# Side-chain swaps in a minibinder against a Clostridium MarR family regulator

The starting design is a 94-residue helical minibinder modelled against a DNA-binding MarR family transcriptional regulator from Clostridium. All structures, and the effect of every swap, come from computational prediction rather than measurement.

Target sequence: MDCYQHIGKYIGEIHRSSYMYFGKRFSIFGIGAGQYLFLLNLYENDGITQEELTKKVRLDKATTARAIKKLEDEGYVRRIKKESDKRAYRLELTEKAEQIKDDVYSIMNEWESKIRMCFTDEESQELMNLLNKLSKSSLINKEDIHE

Starting design: PSPEEARRQMSEKEREFEEAGERLLRVAADPGKDPEEADARLIQLAEELAEIYKAAAEKPELREEASRRQSEGADYLERLLDGAERNLAEQAAQ

Modelled complex:
Amino acid sequence: MDCYQHIGKYIGEIHRSSYMYFGKRFSIFGIGAGQYLFLLNLYENDGITQEELTKKVRLDKATTARAIKKLEDEGYVRRIKKESDKRAYRLELTEKAEQIKDDVYSIMNEWESKIRMCFTDEESQELMNLLNKLSKSSLINKEDIHE
Amino acid sequence: PSPEEARRQMSEKEREFEEAGERLLRVAADPGKDPEEADARLIQLAEELAEIYKAAAEKPELREEASRRQSEGADYLERLLDGAERNLAEQAAQ
């Protein structure tokens, strides 16, 4: 069976490779490939709500809830009820999460380095431009991602 | 468990983890062998270490030590997996 040269095929292959890469390297932290993305987003957005995080990661609510519960069970995230906002819980990074932050970013940077080794600097820049354009396409990223 | 028992548990599992890592490197360098089982074993031990470090960190006197050991283990795991990838890539180039 012949395989057509579809952009989606390559995106899928690269995604699966990254999933395996991160799952292995984060294993010693008790974090799986399904949780690291949420932790990364929280490093940049400490104190956001679970709903806000769901929108940022572009995943369904159930998937986000499971990942946050896992991070909470592992001691990286806690839910905080602020006195000024008694009806909302915000997601806060724990001291444990702060202690591993450099290791998490090192693992991410190593993966980025592997990708960039495939390209010249010019090719890397163009690839980033094209992927950013695709990532922001309304044809792919509909606002009402239902779950 | 006491702090001394918790340290023993960390050290014993770390030794198993290191031995599995060295085995993965040897298997990845042998063109006649498939590293899949060695790779899976190493990752299983990393997951067991994560649980042991989590339990040790519940003791205030071990929290910083457990965090340090975990970070050192992560650096080692990264080097091991990268080394195994290099060994396999060298075989494929032949």

Binder F17 on helix 1 and A46, L49, A50 and Y53 on helix 2 surround target I28, while binder A50, Q70 and A74 meet target F29. On helix 3, binder D82 and E85 form salt bridges with target R25 and K114, and binder D75 and E78 lie near target D103 and E110, respectively. Each mutant is built from and compared with the reference, the best design up to that point.

## A57F

A57F is predicted to be strongly unfavorable for binding. Binder A57, on helix 2, has no lasting contact with the target, and the phenylalanine mutant cannot be placed reliably. The contacts do not explain the loss, and the starting design remains the reference.

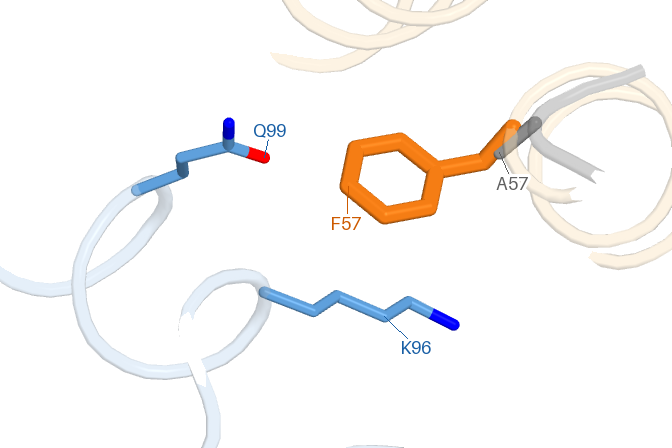
A57F overlaid on the reference pose, with the old side chain gray, the new one orange and target K96 and Q99 blue. In every panel, a dashed line is a polar contact in that particular model; a bond that most other predictions lack is treated as absent in the text.

## A74I and E85R

Together, A74I and E85R greatly destabilize the modelled complex. On binder helix 3, A74 rests against target F29 and E85 pairs with target R25 and K114. The mutant has no dependable pose and is dropped. Isoleucine may crowd the aromatic ring, and arginine may repel the basic pair.

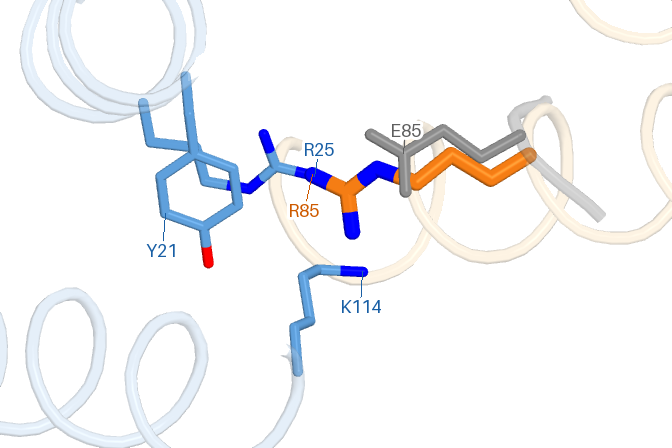
E85R overlaid on the reference pose, with target Y21, R25 and K114.

## F17Y and L77F

With F17Y and L77F, the predicted interaction is severely undermined. Binder F17 lies against target I28, while L77 on helix 3 grazes target K24, R25, S27 and I28. No clear binding mode emerges, perhaps because the added hydroxyl or the new ring fits poorly around target I28. Neither swap is kept.

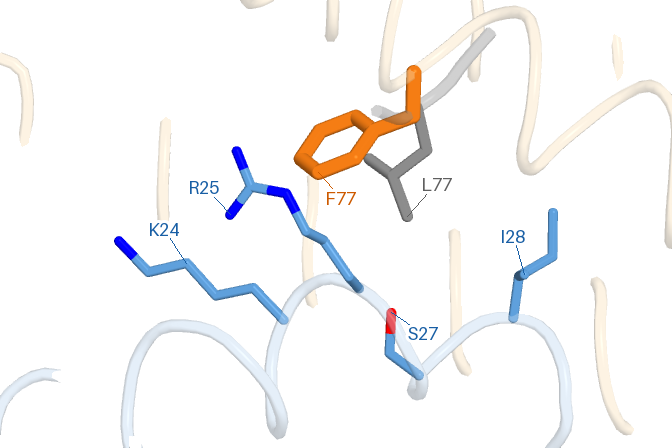
L77F overlaid on the reference pose, with target K24, R25, S27 and I28.

## L77M

Consider L77M: relative to the reference, predicted affinity is sharply lowered. Binder L77 only brushes the target around I28, yet methionine leaves the binder's placement uncertain and is discarded. Both side chains are hydrophobic, so leucine's branched shape may matter more than its light contacts suggest.

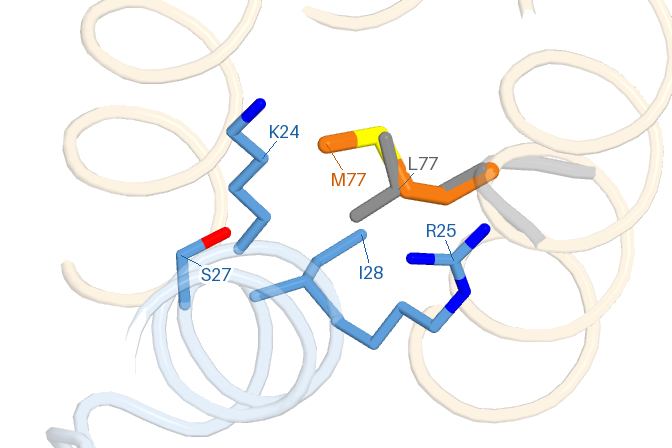
L77M overlaid on the reference pose, with target K24, R25, S27 and I28.

## Q70R and L77Y

Q70R with L77Y is a predicted loser for binding, by a wide margin. Binder Q70, on helix 3, hydrogen-bonds to the backbone of target I28 and leans on target F29. The mutant lacks a reliable pose and is set aside. Given the L77M result, replacing the leucine may be enough, although arginine could contribute.

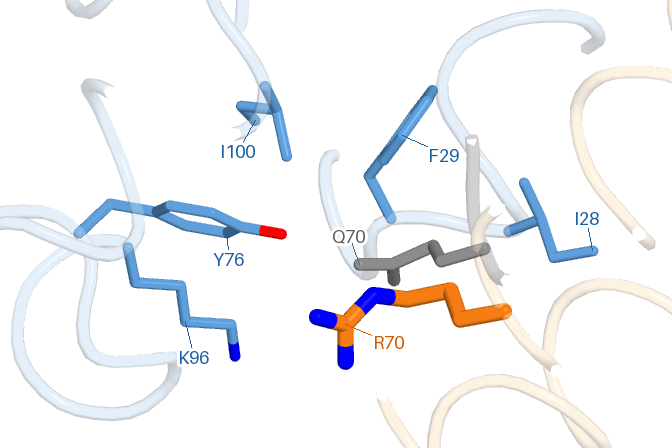
Q70R with target I28, F29, Y76, K96 and I100.

## L80V

L80V is computed to be favorable for binding. Neither leucine nor valine at this helix 3 position keeps contact with the target, and binder A46 loses its packing against target S27. These contacts do not explain the gain, though a smaller side chain might let the binder's helices settle differently. This mutant becomes the reference.

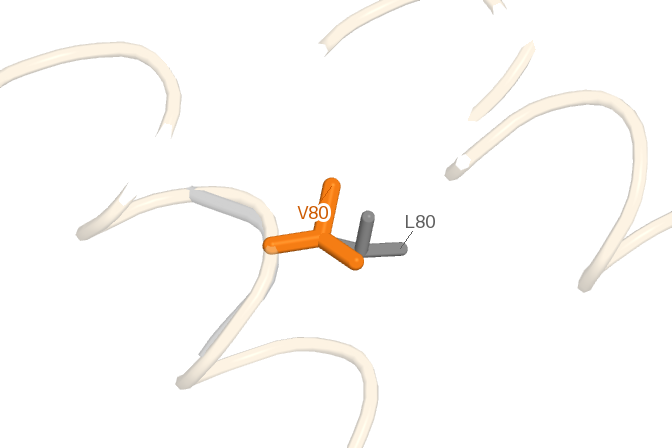
L80V, with no target residue near enough to be drawn.

## A50T and L81D

The outcome of A50T with L81D is a much less stable predicted complex. Binder A50 sits against target I28 and F29, and L81 on helix 3 lies along target K24 and R25. The mutant cannot be positioned with confidence and is dropped. Threonine may be too large or polar, while aspartate would give up leucine's packing on the long basic side chains.

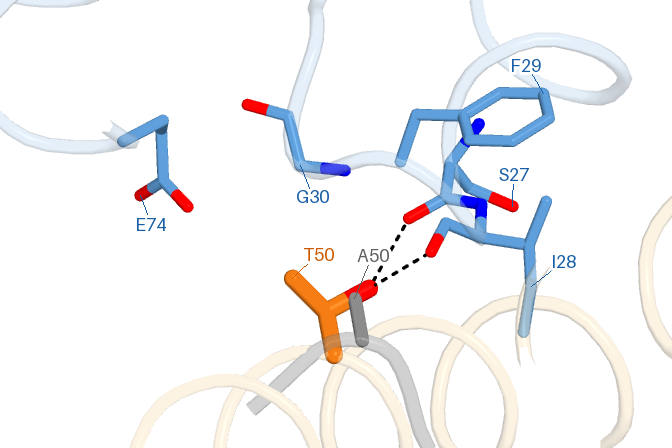
A50T with target S27, I28, F29, G30 and E74.

## E47Q and S67D

With E47Q and S67D, the modelled interaction is essentially undisturbed. Before and after, binder position 47 on helix 2 only skims target S27, and position 67 on helix 3 only skims target Q99. Such marginal contacts plausibly make charge unimportant here. The reference stands.

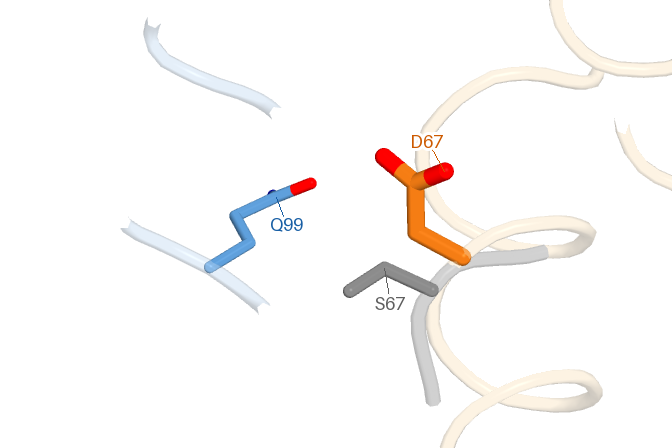
S67D with target Q99.

## L77Y and E85Y

For L77Y with E85Y, expected affinity falls far below that of the reference. In that reference, binder L77 nestles against target R25 and I28, and binder E85 bridges target R25 and K114. The mutant yields no trustworthy pose and is discarded. One tyrosine may overfill the leucine's space, while the other cannot form salt bridges.

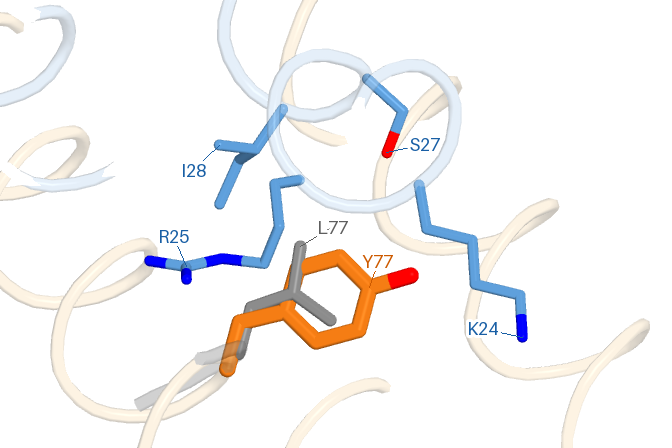
L77Y with target K24, R25, S27 and I28.

## Q70K and D82T

Q70K with D82T is about neutral for predicted binding. Binder K70 still meets target F29, but loses the backbone hydrogen bond and brings a like charge near target K96. Binder T82 trades the salt bridges for a hydrogen bond to target R25 and removes a negative charge beside target E110. Losses and relief may balance, and neither swap is retained.

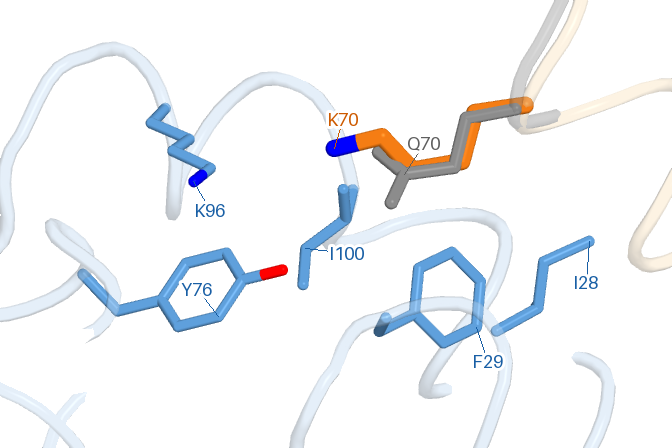
Q70K with target I28, F29, Y76, K96 and I100.

## Y53P and E78R

Y53P with E78R is predicted to be highly unfavorable. Binder Y53 covers target I28, and binder E78 presses against target E110 despite their shared charge. The mutant has no well-defined placement and is dropped. Proline probably disrupts helix 2 as well as removing the ring, which could mask any benefit from arginine.

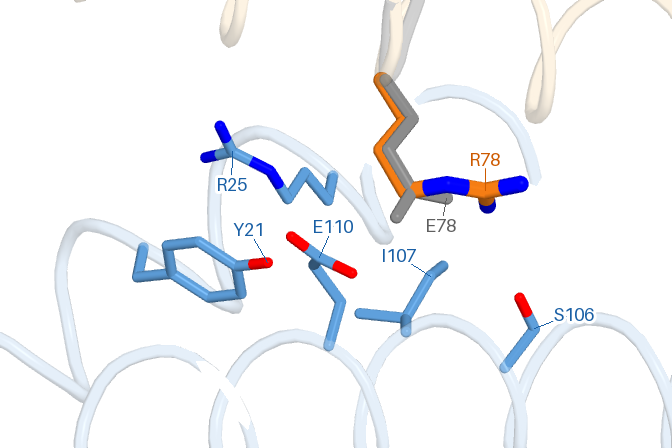
E78R overlaid on the reference pose, with target Y21, R25, S106, I107 and E110.

## L49Y and D82A

Combined, L49Y and D82A destabilize the computed complex. Binder Y49 keeps the contact with target I28, but binder A82 loses the salt bridges and scarcely reaches target R25, which now pairs with binder E78. Unlike threonine, the alanine side chain cannot hydrogen-bond, which may explain the decline, although tyrosine's bulk could also matter. The reference is unchanged.

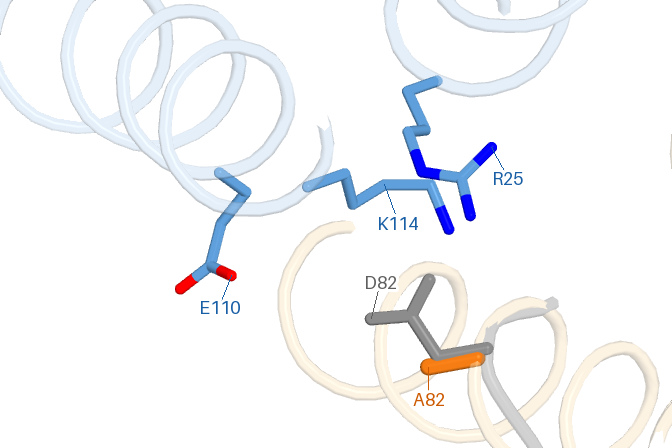
D82A with target R25, E110 and K114.

## A57F and D75N

With A57F and D75N, the predicted interaction is reinforced. Binder F57 lies against target K96 and Q99, where alanine had no steady contact. Binder N75 removes a negative charge beside target D103, and binder R63 gains a salt bridge with target E95. Both swaps enter the reference.

A57F alone fares very poorly in the starting design, so its effect appears to depend on D75N, L80V or both. Alternatively, relieved repulsion at binder position 75 may supply the whole gain.

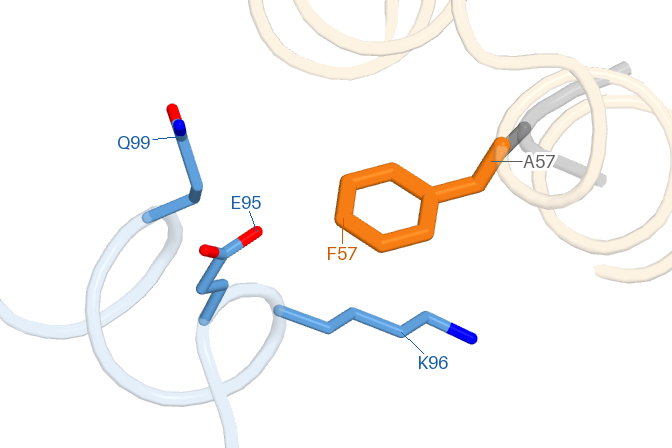
A57F with target E95, K96 and Q99.

## N75K and E78S

Consider N75K with E78S: predicted affinity rises above that of the reference. Where asparagine only grazes target D103, binder K75 forms a salt bridge. Binder S78 removes the acid beside target E110 and lightly touches target R25 and I107. Better charge matching presumably outweighs the loss of the bridge between binder R63 and target E95, though neither swap is tested alone. Both are carried forward.

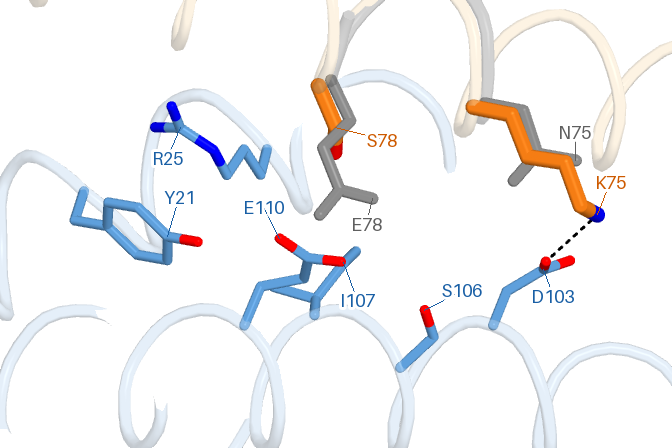
N75K and E78S with target Y21, R25, D103, S106, I107 and E110.

## Q70M

Q70M counts as roughly neutral for modelled binding. Methionine preserves the packing against target F29 but gives up the hydrogen bond to the backbone of target I28. That bond therefore seems dispensable, or replaceable by hydrophobic contact. The reference keeps glutamine.

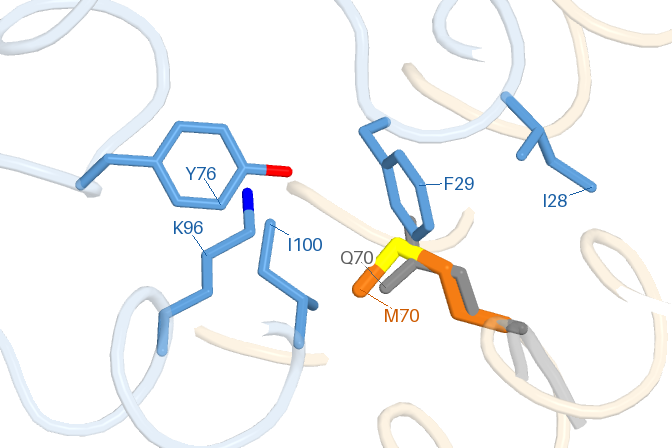
Q70M with target I28, F29, Y76, K96 and I100.

## F17Y and L77E

F17Y with L77E is expected to be very unfavorable. Binder F17 and L77 both rest on target I28, and the mutant finds no convincing pose. Although target R25 is nearby, burying a carboxylate or a hydroxyl in this hydrophobic cluster is probably costly. Neither swap is kept.

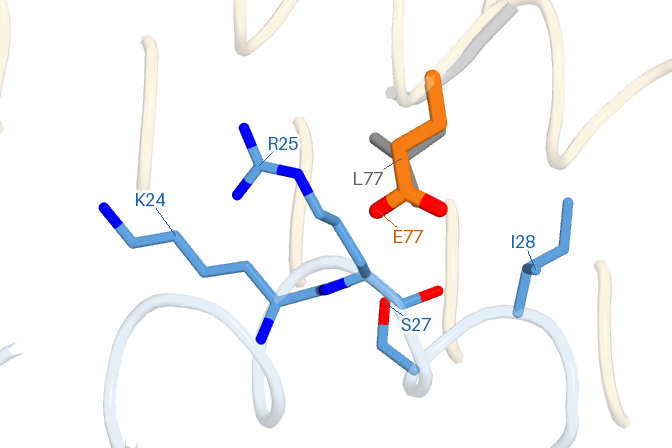
L77E overlaid on the reference pose, with target K24, R25, S27 and I28.

## E85D

E85D leaves the predicted stability of the complex about the same. Binder E85 forms a salt bridge with target R25, which the shorter aspartate hardly reaches. The bridge appears to add little here, perhaps because binder D82 also engages that arginine. The reference stands.

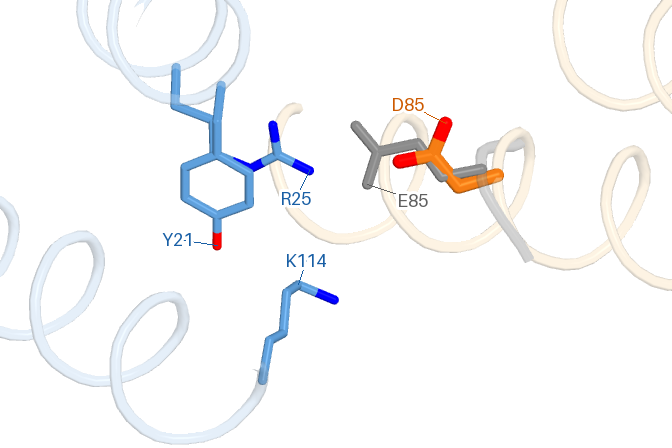
E85D with target Y21, R25 and K114.

## The resulting design

The best design overall carries A57F, D75K, E78S and L80V. It is predicted to bind far better than the start, with a confidently modelled interface.

Final sequence: PSPEEARRQMSEKEREFEEAGERLLRVAADPGKDPEEADARLIQLAEELAEIYKAAFEKPELREEASRRQSEGAKYLSRVLDGAERNLAEQAAQ

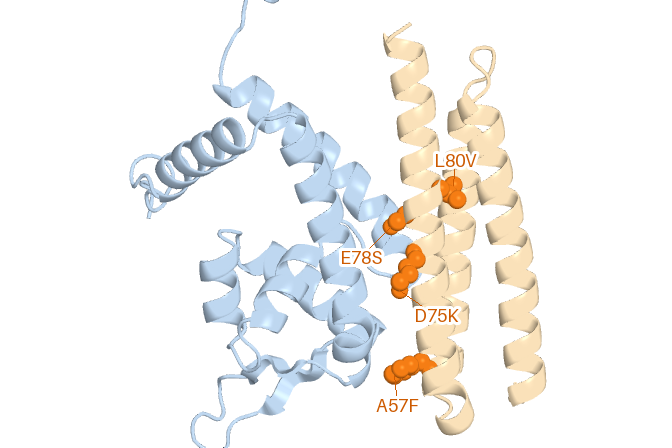
The whole final complex, with the target pale blue, the binder pale orange and side chains that differ from the start as orange spheres.

## What the target wants from a binder

The predictions favor a close hydrophobic fit around target I28 and F29, built from binder F17, L49, Y53 and L77 and small alanines at 46, 50 and 74. Leucine at 77 has the most direct support, since even methionine alone fares badly. The other positions rest on contacts or paired swaps. Binder I43 and L81 extend this packing over target K24.

Around that patch, they favor complementary charge: binder lysines at 75 and 54 facing target D103 and E74, a small neutral residue at 78 near target E110, and acids at 39, 82 and 85 facing the target's K24, R25 and K114 cluster. Valine is preferred to leucine at binder position 80, and phenylalanine at 57 is supported only alongside other swaps. Binder positions 47, 67 and 70 allow some variation, as do threonine at 82 and aspartate at 85.

The predictions argue against replacing binder L77 and, less directly, against added bulk or polarity around target I28 and F29, proline in helix 2, acids at binder positions 75 and 78, alanine at 82, and arginine or tyrosine at 85.